Binder design against a DUF1573 domain-containing protein

The target is a DUF1573 domain-containing protein from Flavobacteriales.

Target sequence: MRHPITLSLCLLMASSLNAQVPKPATTHGPLITFEKTEHDYGTIEQGADGACEFPFTNTGDEPLIISQFRTSCGCLVPSWDRDPVLPGKKGSVRLRYDTNRVGPINKSATVTSNSVDQPVLVLRIKGLVRPRPEEVASPAPTPSH

Starting minibinder: QRLEELKRYNRRNLERVQREKGISEEEVRRRFERLLGRPPGSPEDLEEYFRKFKIFAEWLLAQ

Predicted starting complex, target first:
């Protein structure tokens, strides 16, 4: 009695199962792809430059537009280019933290776009603002201003 | 003045899109409004609106 190769049977079954599987290699529409979604300031001095940038690429095949960029706190000022980002092109969103606020940084900002996979995306910042060394000299001897 | 020049440029490109790509004005507008997600509000928003349309129509022509 000759036994058929079980590997050939598995191949036929695998072909049937694979009929449900393949998703397109690329998603049709705009796709926002950030290089990073978190920025760590580390430990910075009070009054240091609080700017940071979140670069992204439109990895889709249609124009991408950011319709809103909101922050969790008035201490964090957002900005972005309002023009559409064409397929394959790079853009960025930018944040500026108020580093006069001493203490830990733990804030978020929300990017809203027409990206088909991530229409609402959260970016985070973290770090610590330490107090500037205060000039400890006594106040000027003048009693009032 | 700038807004009127931009509008005229956009009308020419819209005609080209219809002629060269076979996409009707209504379909171009529908796709563009989907891109924006909201209508314009102020005069500054209107110039921004037509600048965005310029970029969109130019992209359609390059396809």
């Amino acid at each position: 009695m000759r036994h058929p190769i079980t590997l050939s049977l598995c191949l036929l079954m695998a072909s049937s199962l694979n009929a449900q599987v393949p998703k397109p290699a690329t998603t049709h529409g705009p796709l926002i792809t950030f290089e990073k979604t978190e920025h760590d300031y580390g430990t910075i001095e009070q009054g240091a430059d609080g700017a940071c940038e979140f670069p992204f690429t439109n990895t889709g095949d249609e124009p991408l537009i950011i319709s809103q960029f909101r922050t969790s706190c008035g201490c964090l000022v957002p900005s972005w280019d309002r023009d559409p980002v064409l397929p394959g092109k790079k853009g960025s969103v930018r944040l500026r933290y108020d580093t006069n606020r001493v203490g830990p940084i733990n804030k978020s900002a929300t990017v809203t776009s027409n990206s088909v996979d991530q229409p609402v995306l959260v970016l985070r910042i973290k770090g610590l603002v330490r107090p500037r060394p205060e000039e400890v000299a006594s106040p000027a001897p003048t009693p009032s201003h | 003045q700038r807004l009127e020049e931009l509008k005229r440029y956009n009308r020419r490109n819209l005609e080209r899109v219809q002629r060269e790509k076979g996409i009707s004005e209504e379909e171009v507008r529908r796709r563009f409004e989907r891109l924006l997600g909201r209508p314009p509000g102020s005069p500054e928003d209107l110039e921004e609106y037509f600048r965005k349309f310029k970029i969109f129509a130019e992209w359609l022509l390059a396809q």

All structures and outcomes here come from computation, so "better" and "worse" describe predictions rather than measured binding.

Mutant 1. K52V replaces a lysine in the binder's third helix that lies against target residues I65, R82 and P84. Predicted binding is stronger than for the starting design, and K52V becomes the baseline. The binder settles into a different position, with the valine retaining only the contact with target P84. A compact hydrocarbon side chain suits a proline ring, and the replacement also removes a positive charge from beside target R82. Either feature could contribute, so the benefit probably comes from fit or charge rather than from reaching more of the target.

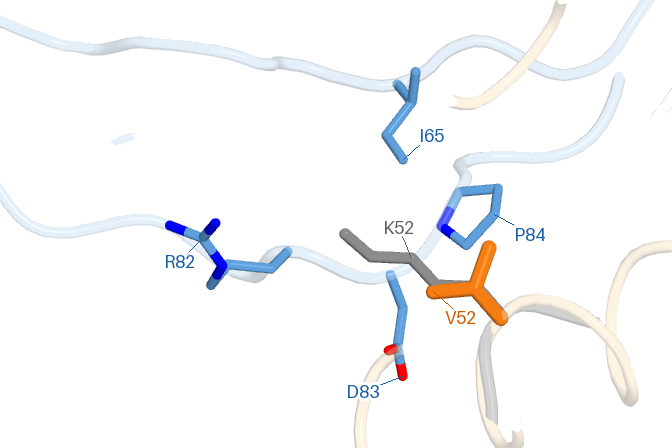
K52V near target I65, R82, D83 and P84, with the old binder laid onto the new pose, the old side chain in gray, the new one in orange and target residues in blue. The close-ups each come from a single predicted structure, whose polar contacts are dashed; a bond that most other predictions lack is treated as absent in the text.

Mutant 2. R51K changes the third-helix arginine that rests against target D83 and forms a salt bridge with it. The modelled interface deteriorates sharply, and the baseline keeps R51. The lysine only grazes target D83, the salt bridge is gone, and the binder moves. Positive charge alone appears insufficient here. Arginine reaches farther than lysine, and its flat guanidinium group can offer paired hydrogen bonds to a carboxylate, which may be what this aspartate requires.

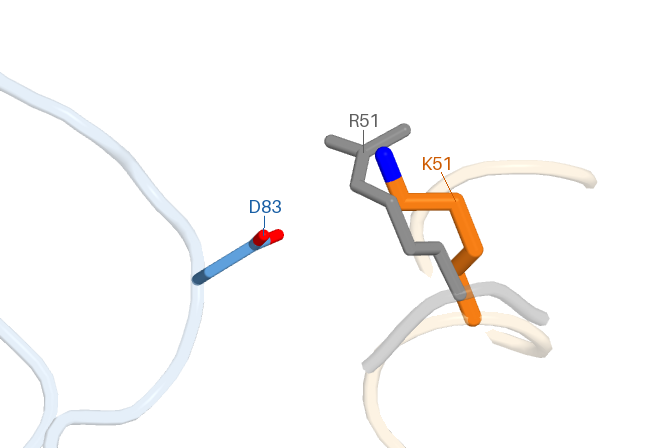
Close-up of binder replacement R51K with target D83.

Mutant 3. I55R alters an isoleucine one helical turn farther along, in contact with target D83, P84 and L86. By the model, this mutant is far less likely to bind, and it is set aside. No reliable placement of the binder emerges, so the arginine's contacts cannot be described. Although an aspartate is nearby, the target's proline and leucine present a nonpolar surface, which is probably a poor setting for a long, charged side chain.

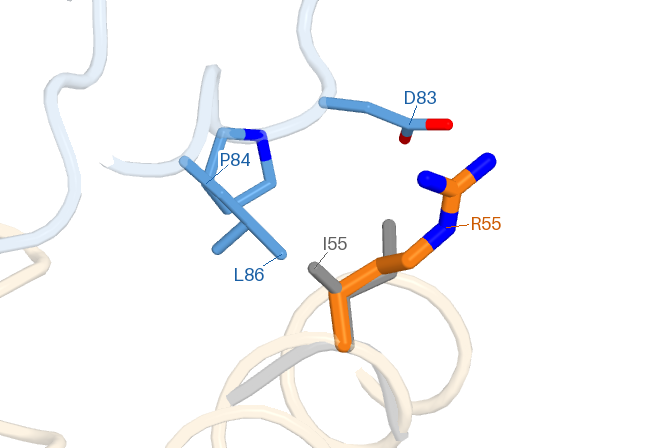
I55R with target D83, P84 and L86, the mutant laid onto the earlier design's pose.

Mutant 4. P39A replaces a proline at the end of the binder's second helix that has no consistent contact with the target. The result is a predicted gain, and the baseline becomes K52V+P39A. The binder repositions and the alanine meets target I65. Its neighbours also engage: the backbone of binder P40 hydrogen-bonds to target S67, and that of binder G41 to target R82. Binder R38 leaves the like-charged target R82 and lies against target N114. Removing the proline ring plausibly lets the helix end and the following loop adopt a more suitable shape, so the benefit may extend well beyond the alanine's own contact.

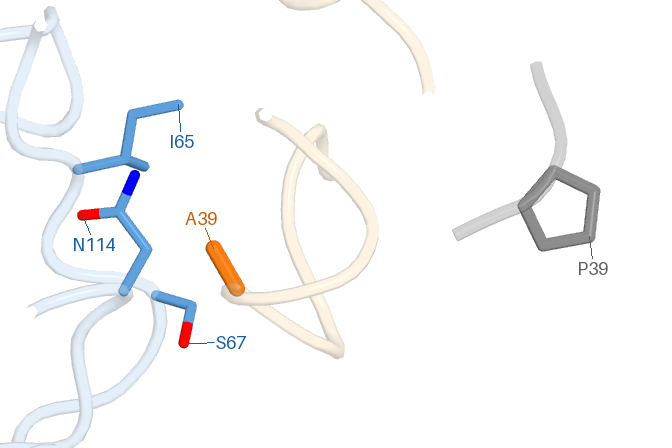
P39A with target I65, S67 and N114, the old binder laid onto the new pose.

Mutant 5. R51Y puts an aromatic residue in place of the arginine paired with target D83. Predicted binding is much weaker, and R51 stays. The tyrosine lies against target D83 but cannot form a salt bridge. Binder R38 picks up target V116 and binder A39 picks up target N114, while binder G41 and E48 lose their contacts with target R82, and binder I55 loses target D83. As with lysine, the result suggests that the ionic pairing matters, and that occupying the space beside the aspartate is no substitute.

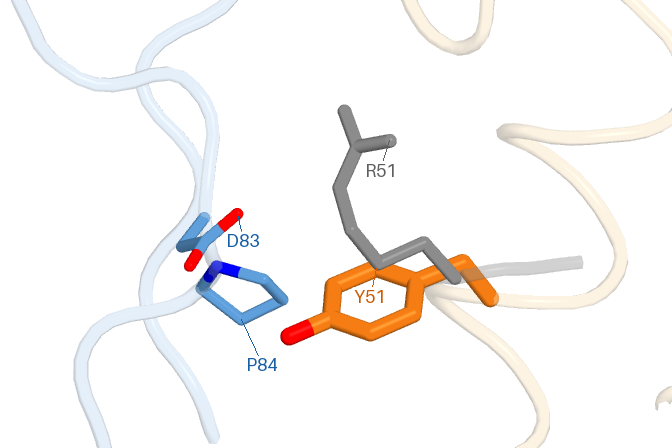
Close-up of binder replacement R51Y with target D83 and P84.

Mutant 6. V52L adds a carbon to the binder side chain that sits against target P84. This brings a large predicted loss, so the baseline retains valine. The leucine still touches target P84, while binder L35 exchanges its contact with target I65 for one with target E62. These modest differences do not explain the size of the loss. Since valine outperforms both lysine and leucine, a reasonable inference is that the site favors a short side chain, and that hydrophobicity alone is not enough.

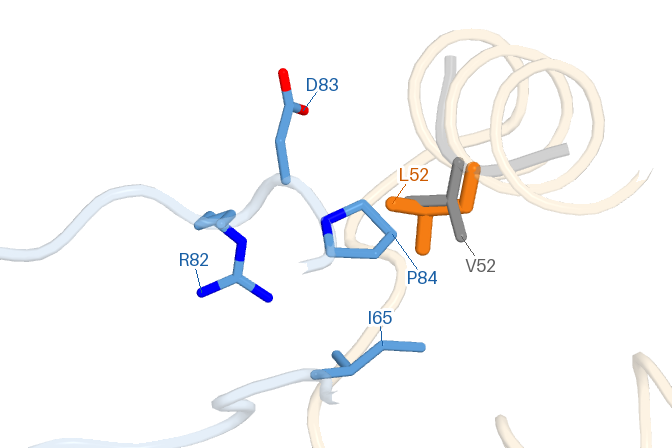
Close-up of binder replacement V52L with target I65, R82, D83 and P84.

Mutant 7. L35I moves the branch point of a second-helix side chain that contacts target P63 and I65. Predicted binding is essentially unchanged, and L35 remains in the baseline. The isoleucine keeps target P63 but no longer reaches target I65. This position seems to tolerate a change of shape when size and nonpolar character are preserved, and its contact with target I65 appears dispensable in this case.

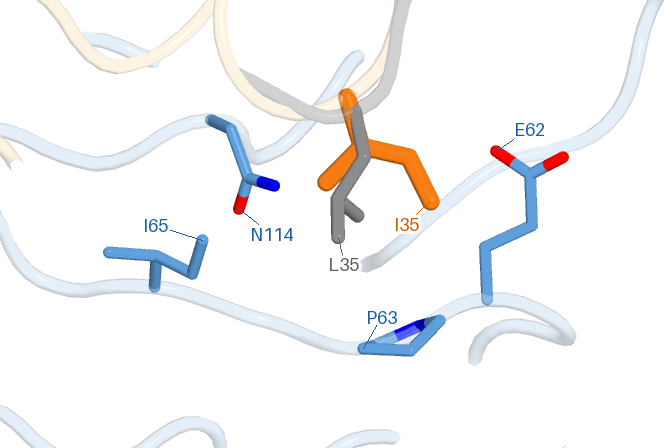
L35I with target E62, P63, I65 and N114, the old binder laid onto the new pose.

Mutant 8. L35Q places an amide at the same position, where leucine covers target P63 and I65. The modelled interface deteriorates greatly, and the replacement is dropped. The binder sits differently, and the glutamine hydrogen-bonds to target E62 and N114 instead of covering the nonpolar pair. Taken with the isoleucine result, this points to a need for a hydrophobic residue against target P63. New hydrogen bonds need not make up for lost packing, because polar groups give up bonds to water in forming them.

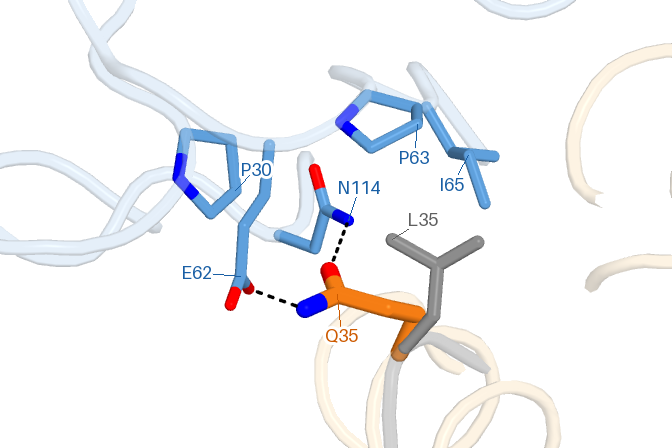
L35Q with target P30, E62, P63, I65 and N114, the old binder laid onto the new pose.

Mutant 9. R38A shortens the second-helix arginine that lies along target N114. Predicted binding is reduced, and the baseline keeps R38. The binder changes position, and the alanine makes only glancing contact with target S113 and N114. A methyl group is probably too short to cover this polar part of the target. The replacement removes length and charge together, so their contributions cannot be separated.

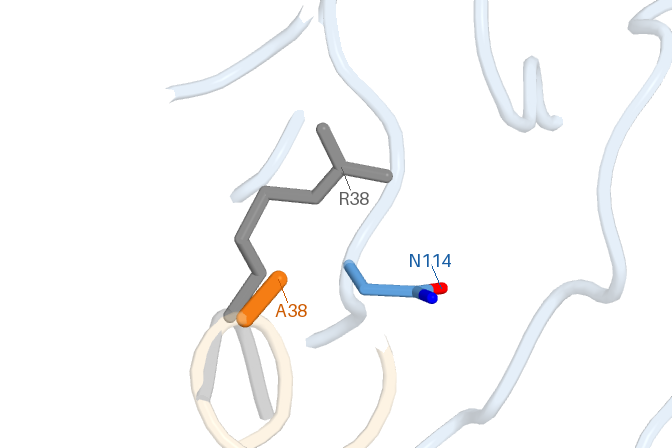
R38A with target N114, the old binder laid onto the new pose.

Mutant 10. I55R is now made on the K52V+P39A baseline, where the isoleucine again contacts target D83, P84 and L86. Predicted binding is far weaker, and I55 is retained. This time the binder can be placed, though in an altered position, and the arginine touches only target P84. It forms no salt bridge with target D83 and leaves target L86 behind. The same outcome on two backgrounds supports the inference that this patch needs nonpolar cover.

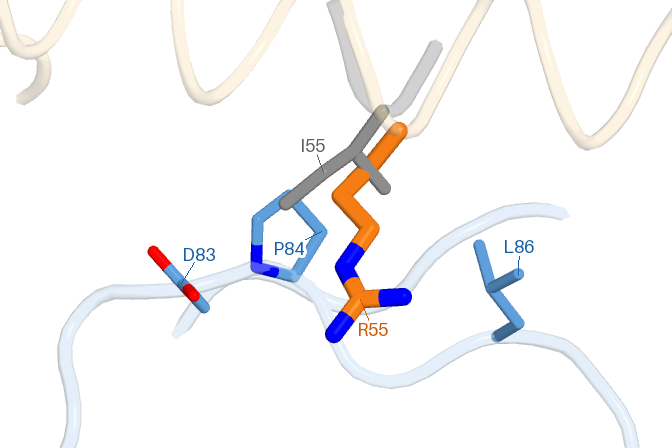
Close-up of binder replacement I55R with target D83, P84 and L86.

Mutant 11. S42H enlarges a serine that touches target S67 from the loop between the binder's second and third helices. By the model, the mutant is about as likely to bind as the baseline, which keeps S42. The histidine lies against target I65, S67 and R82 and hydrogen-bonds to the backbone of that arginine. Meanwhile, binder G41 loses its backbone hydrogen bond to target R82. The gains and the loss may cancel, showing that a broader footprint for one residue need not improve the whole interface.

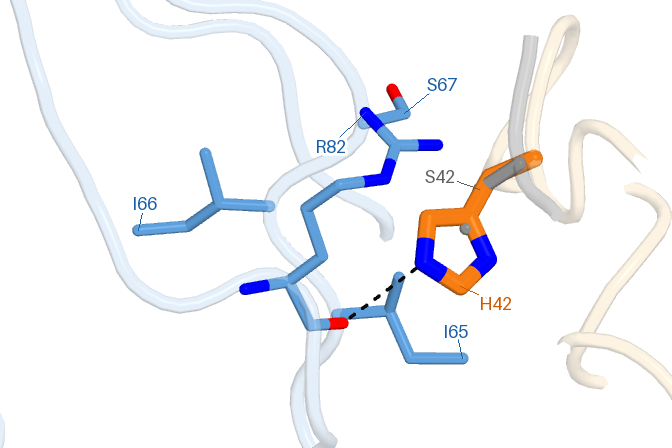
Close-up of binder replacement S42H with target I65, I66, S67 and R82.

Mutant 12. L36H changes a second-helix leucine that only brushes target I65. A large predicted loss follows, and the baseline is left as it is. The histidine makes fuller contact with target I65, but the binder is displaced. Binder L35 leaves target P63 and I65 for target P30 and a backbone hydrogen bond to target N114, which binder R38 no longer touches. The polar ring may disturb the neighbouring hydrophobic contacts. The leucine could also help hold the binder's own helices together, though the interface contacts cannot establish that.

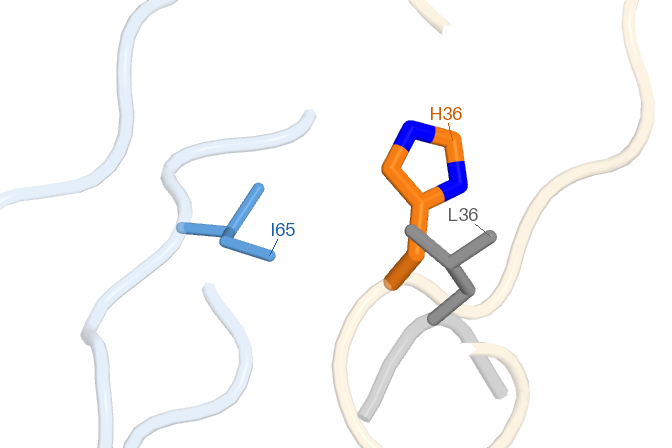
Close-up of binder replacement L36H with target I65.

Mutant 13. A39M lengthens the side chain at the end of the second helix, where alanine meets target I65. Predicted binding is greatly reduced, and A39 stays. The methionine reaches target P84 as well as I65, and the binder moves. Binder P40 still touches target S67 but loses its backbone hydrogen bond there. The backbones of binder P40 and S42 now bond to target R82 in place of G41, and S42 leaves target S67. The extra bulk probably forces the loop into a less favorable arrangement.

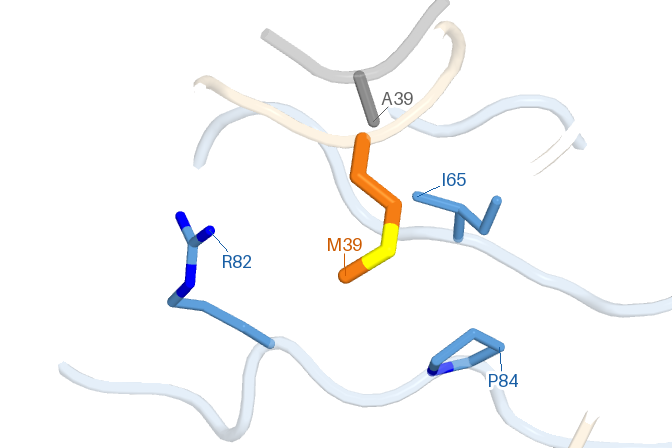
A39M with target I65, R82 and P84, the old binder laid onto the new pose.

Mutant 14. A39G removes the methyl group with which this binder position touches target I65. The model makes this mutant much less likely to bind, and it is not carried forward. The glycine merely skims target S113. Binder L35 gains a backbone hydrogen bond to target N114 and binder P40 meets target T112, but binder G41 loses its bond to target R82 and binder S42 loses target S67. Alanine thus does better than proline, methionine and glycine, plausibly because it offers a small nonpolar contact and a helix-friendly backbone without crowding the loop.

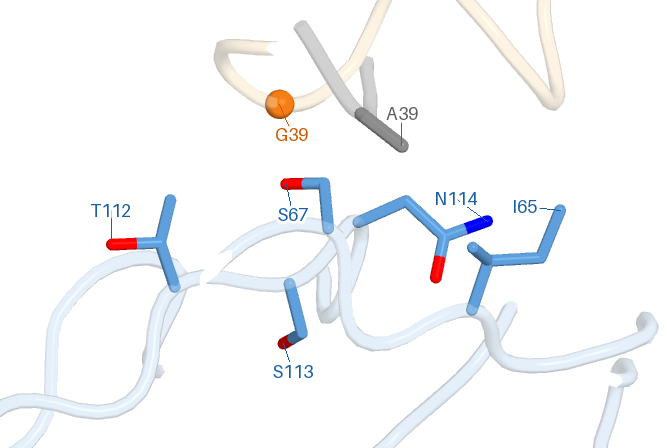
Close-up of binder replacement A39G with target I65, S67, T112, S113 and N114.

Mutant 15. R51M substitutes a long, uncharged side chain for the arginine that forms the salt bridge with target D83. The modelled interface is much poorer, and arginine is kept. The methionine scarcely meets the aspartate. Lysine, tyrosine and methionine all lose the salt bridge and all bring large predicted losses. The likeliest reading is that the site needs arginine's combination of reach, charge and hydrogen-bonding geometry.

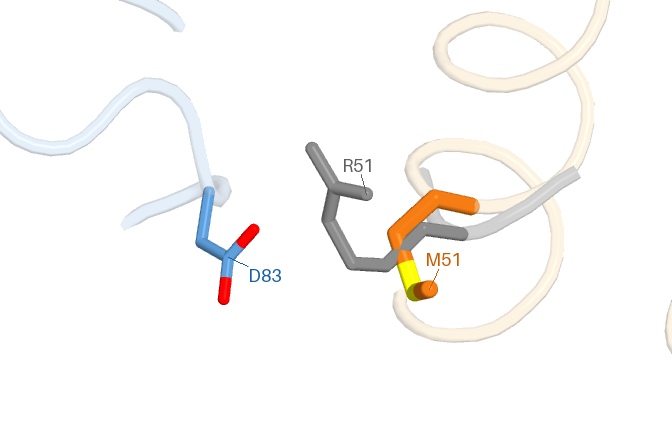
Close-up of binder replacement R51M with target D83.

Mutant 16. G41F adds an aromatic ring to the loop glycine whose backbone hydrogen-bonds to target R82. Predicted binding is improved, and the baseline becomes K52V+P39A+G41F. The phenylalanine lies against target I65, S67 and R82. Binder S42 leaves target S67 and takes over the backbone bond to target R82. Binder A39 gains a backbone hydrogen bond to target S67 and a contact with target N114, which binder R38 gives up. The ring probably helps by covering the isoleucine and the side chain of the arginine, a common partner for aromatics, while the loop backbone stays engaged.

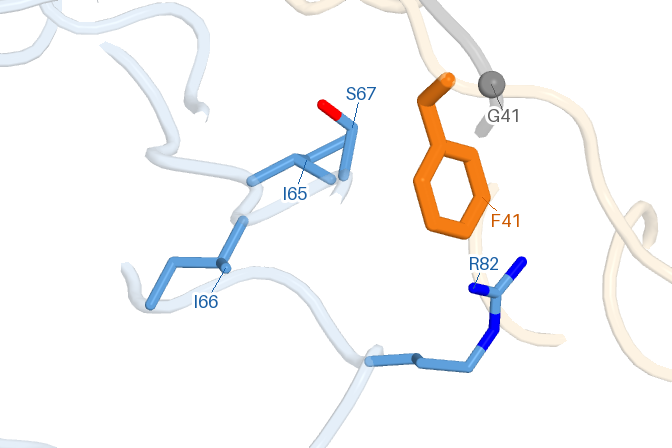
Close-up of binder replacement G41F with target I65, I66, S67 and R82.

Mutant 17. E44K reverses the charge of a loop glutamate that rests against target R82 and forms a salt bridge with it. Predicted binding shows no clear change, and the baseline keeps E44. The lysine remains against target R82, now with like charges close together. The contacts do not explain this tolerance. Solvent may screen the charges, or the other binder residues around this arginine may hold it well enough.

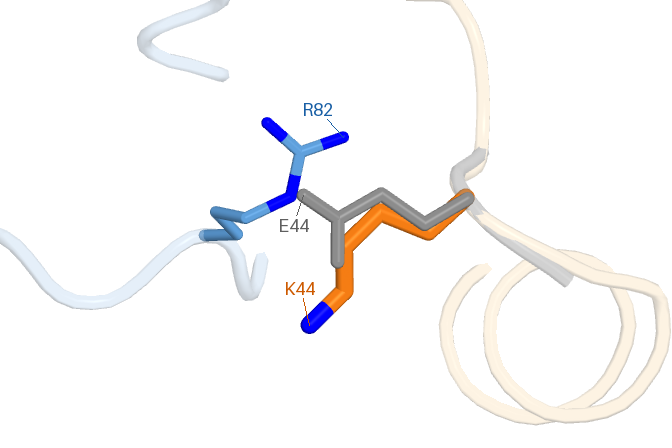
Close-up of binder replacement E44K with target R82.

The best design overall is mutant 16, K52V+P39A+G41F. Its predicted binding is far stronger than that of the starting design, and its interface is modelled with confidence.

Final minibinder: QRLEELKRYNRRNLERVQREKGISEEEVRRRFERLLGRAPFSPEDLEEYFRVFKIFAEWLLAQ

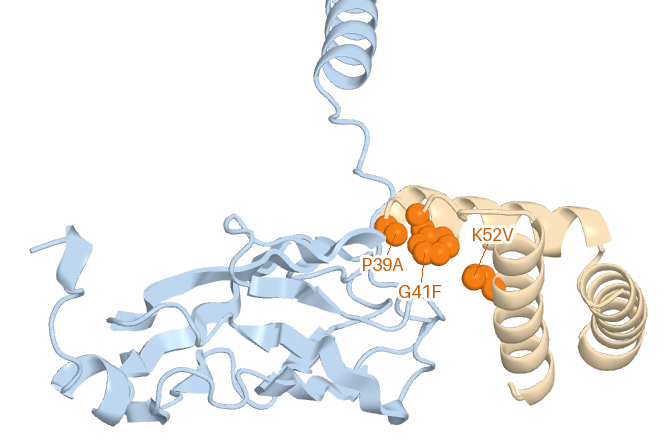
The whole final complex, with the target in pale blue, the binder in pale orange and the side chains that differ from the start as orange spheres.

For this mostly loop-built site on the target, the predictions favor well-fitted nonpolar cover and an arginine at binder position 51 paired with target D83. Position 35 prefers leucine or isoleucine against target P63, position 52 a compact valine against target P84, and position 55 isoleucine over arginine across target D83, P84 and L86. Binder W59 covers target E62, P63, L86 and P87, though its importance is untested.

At the end of the second helix and in the following loop, the predictions favor alanine at 39 and phenylalanine at 41, the ring lying over target I65, S67 and R82. The backbones of binder A39 and P40 bond to target S67, and that of S42 to target R82. Arginine is preferred to alanine at 38, and in the final model it pairs with target E62. Binder E44 and E48 both form salt bridges with target R82, but the charge at 44 appears optional, and position 42 tolerates histidine on the earlier baseline.

The predictions argue against replacing R51, even with lysine, against polar or charged residues at 35, 36 and 55, against longer side chains at 39 and 52, and against glycine or proline at 39. Added contacts are no sure guide, especially when they pull neighbouring binder residues away from their partners on the target.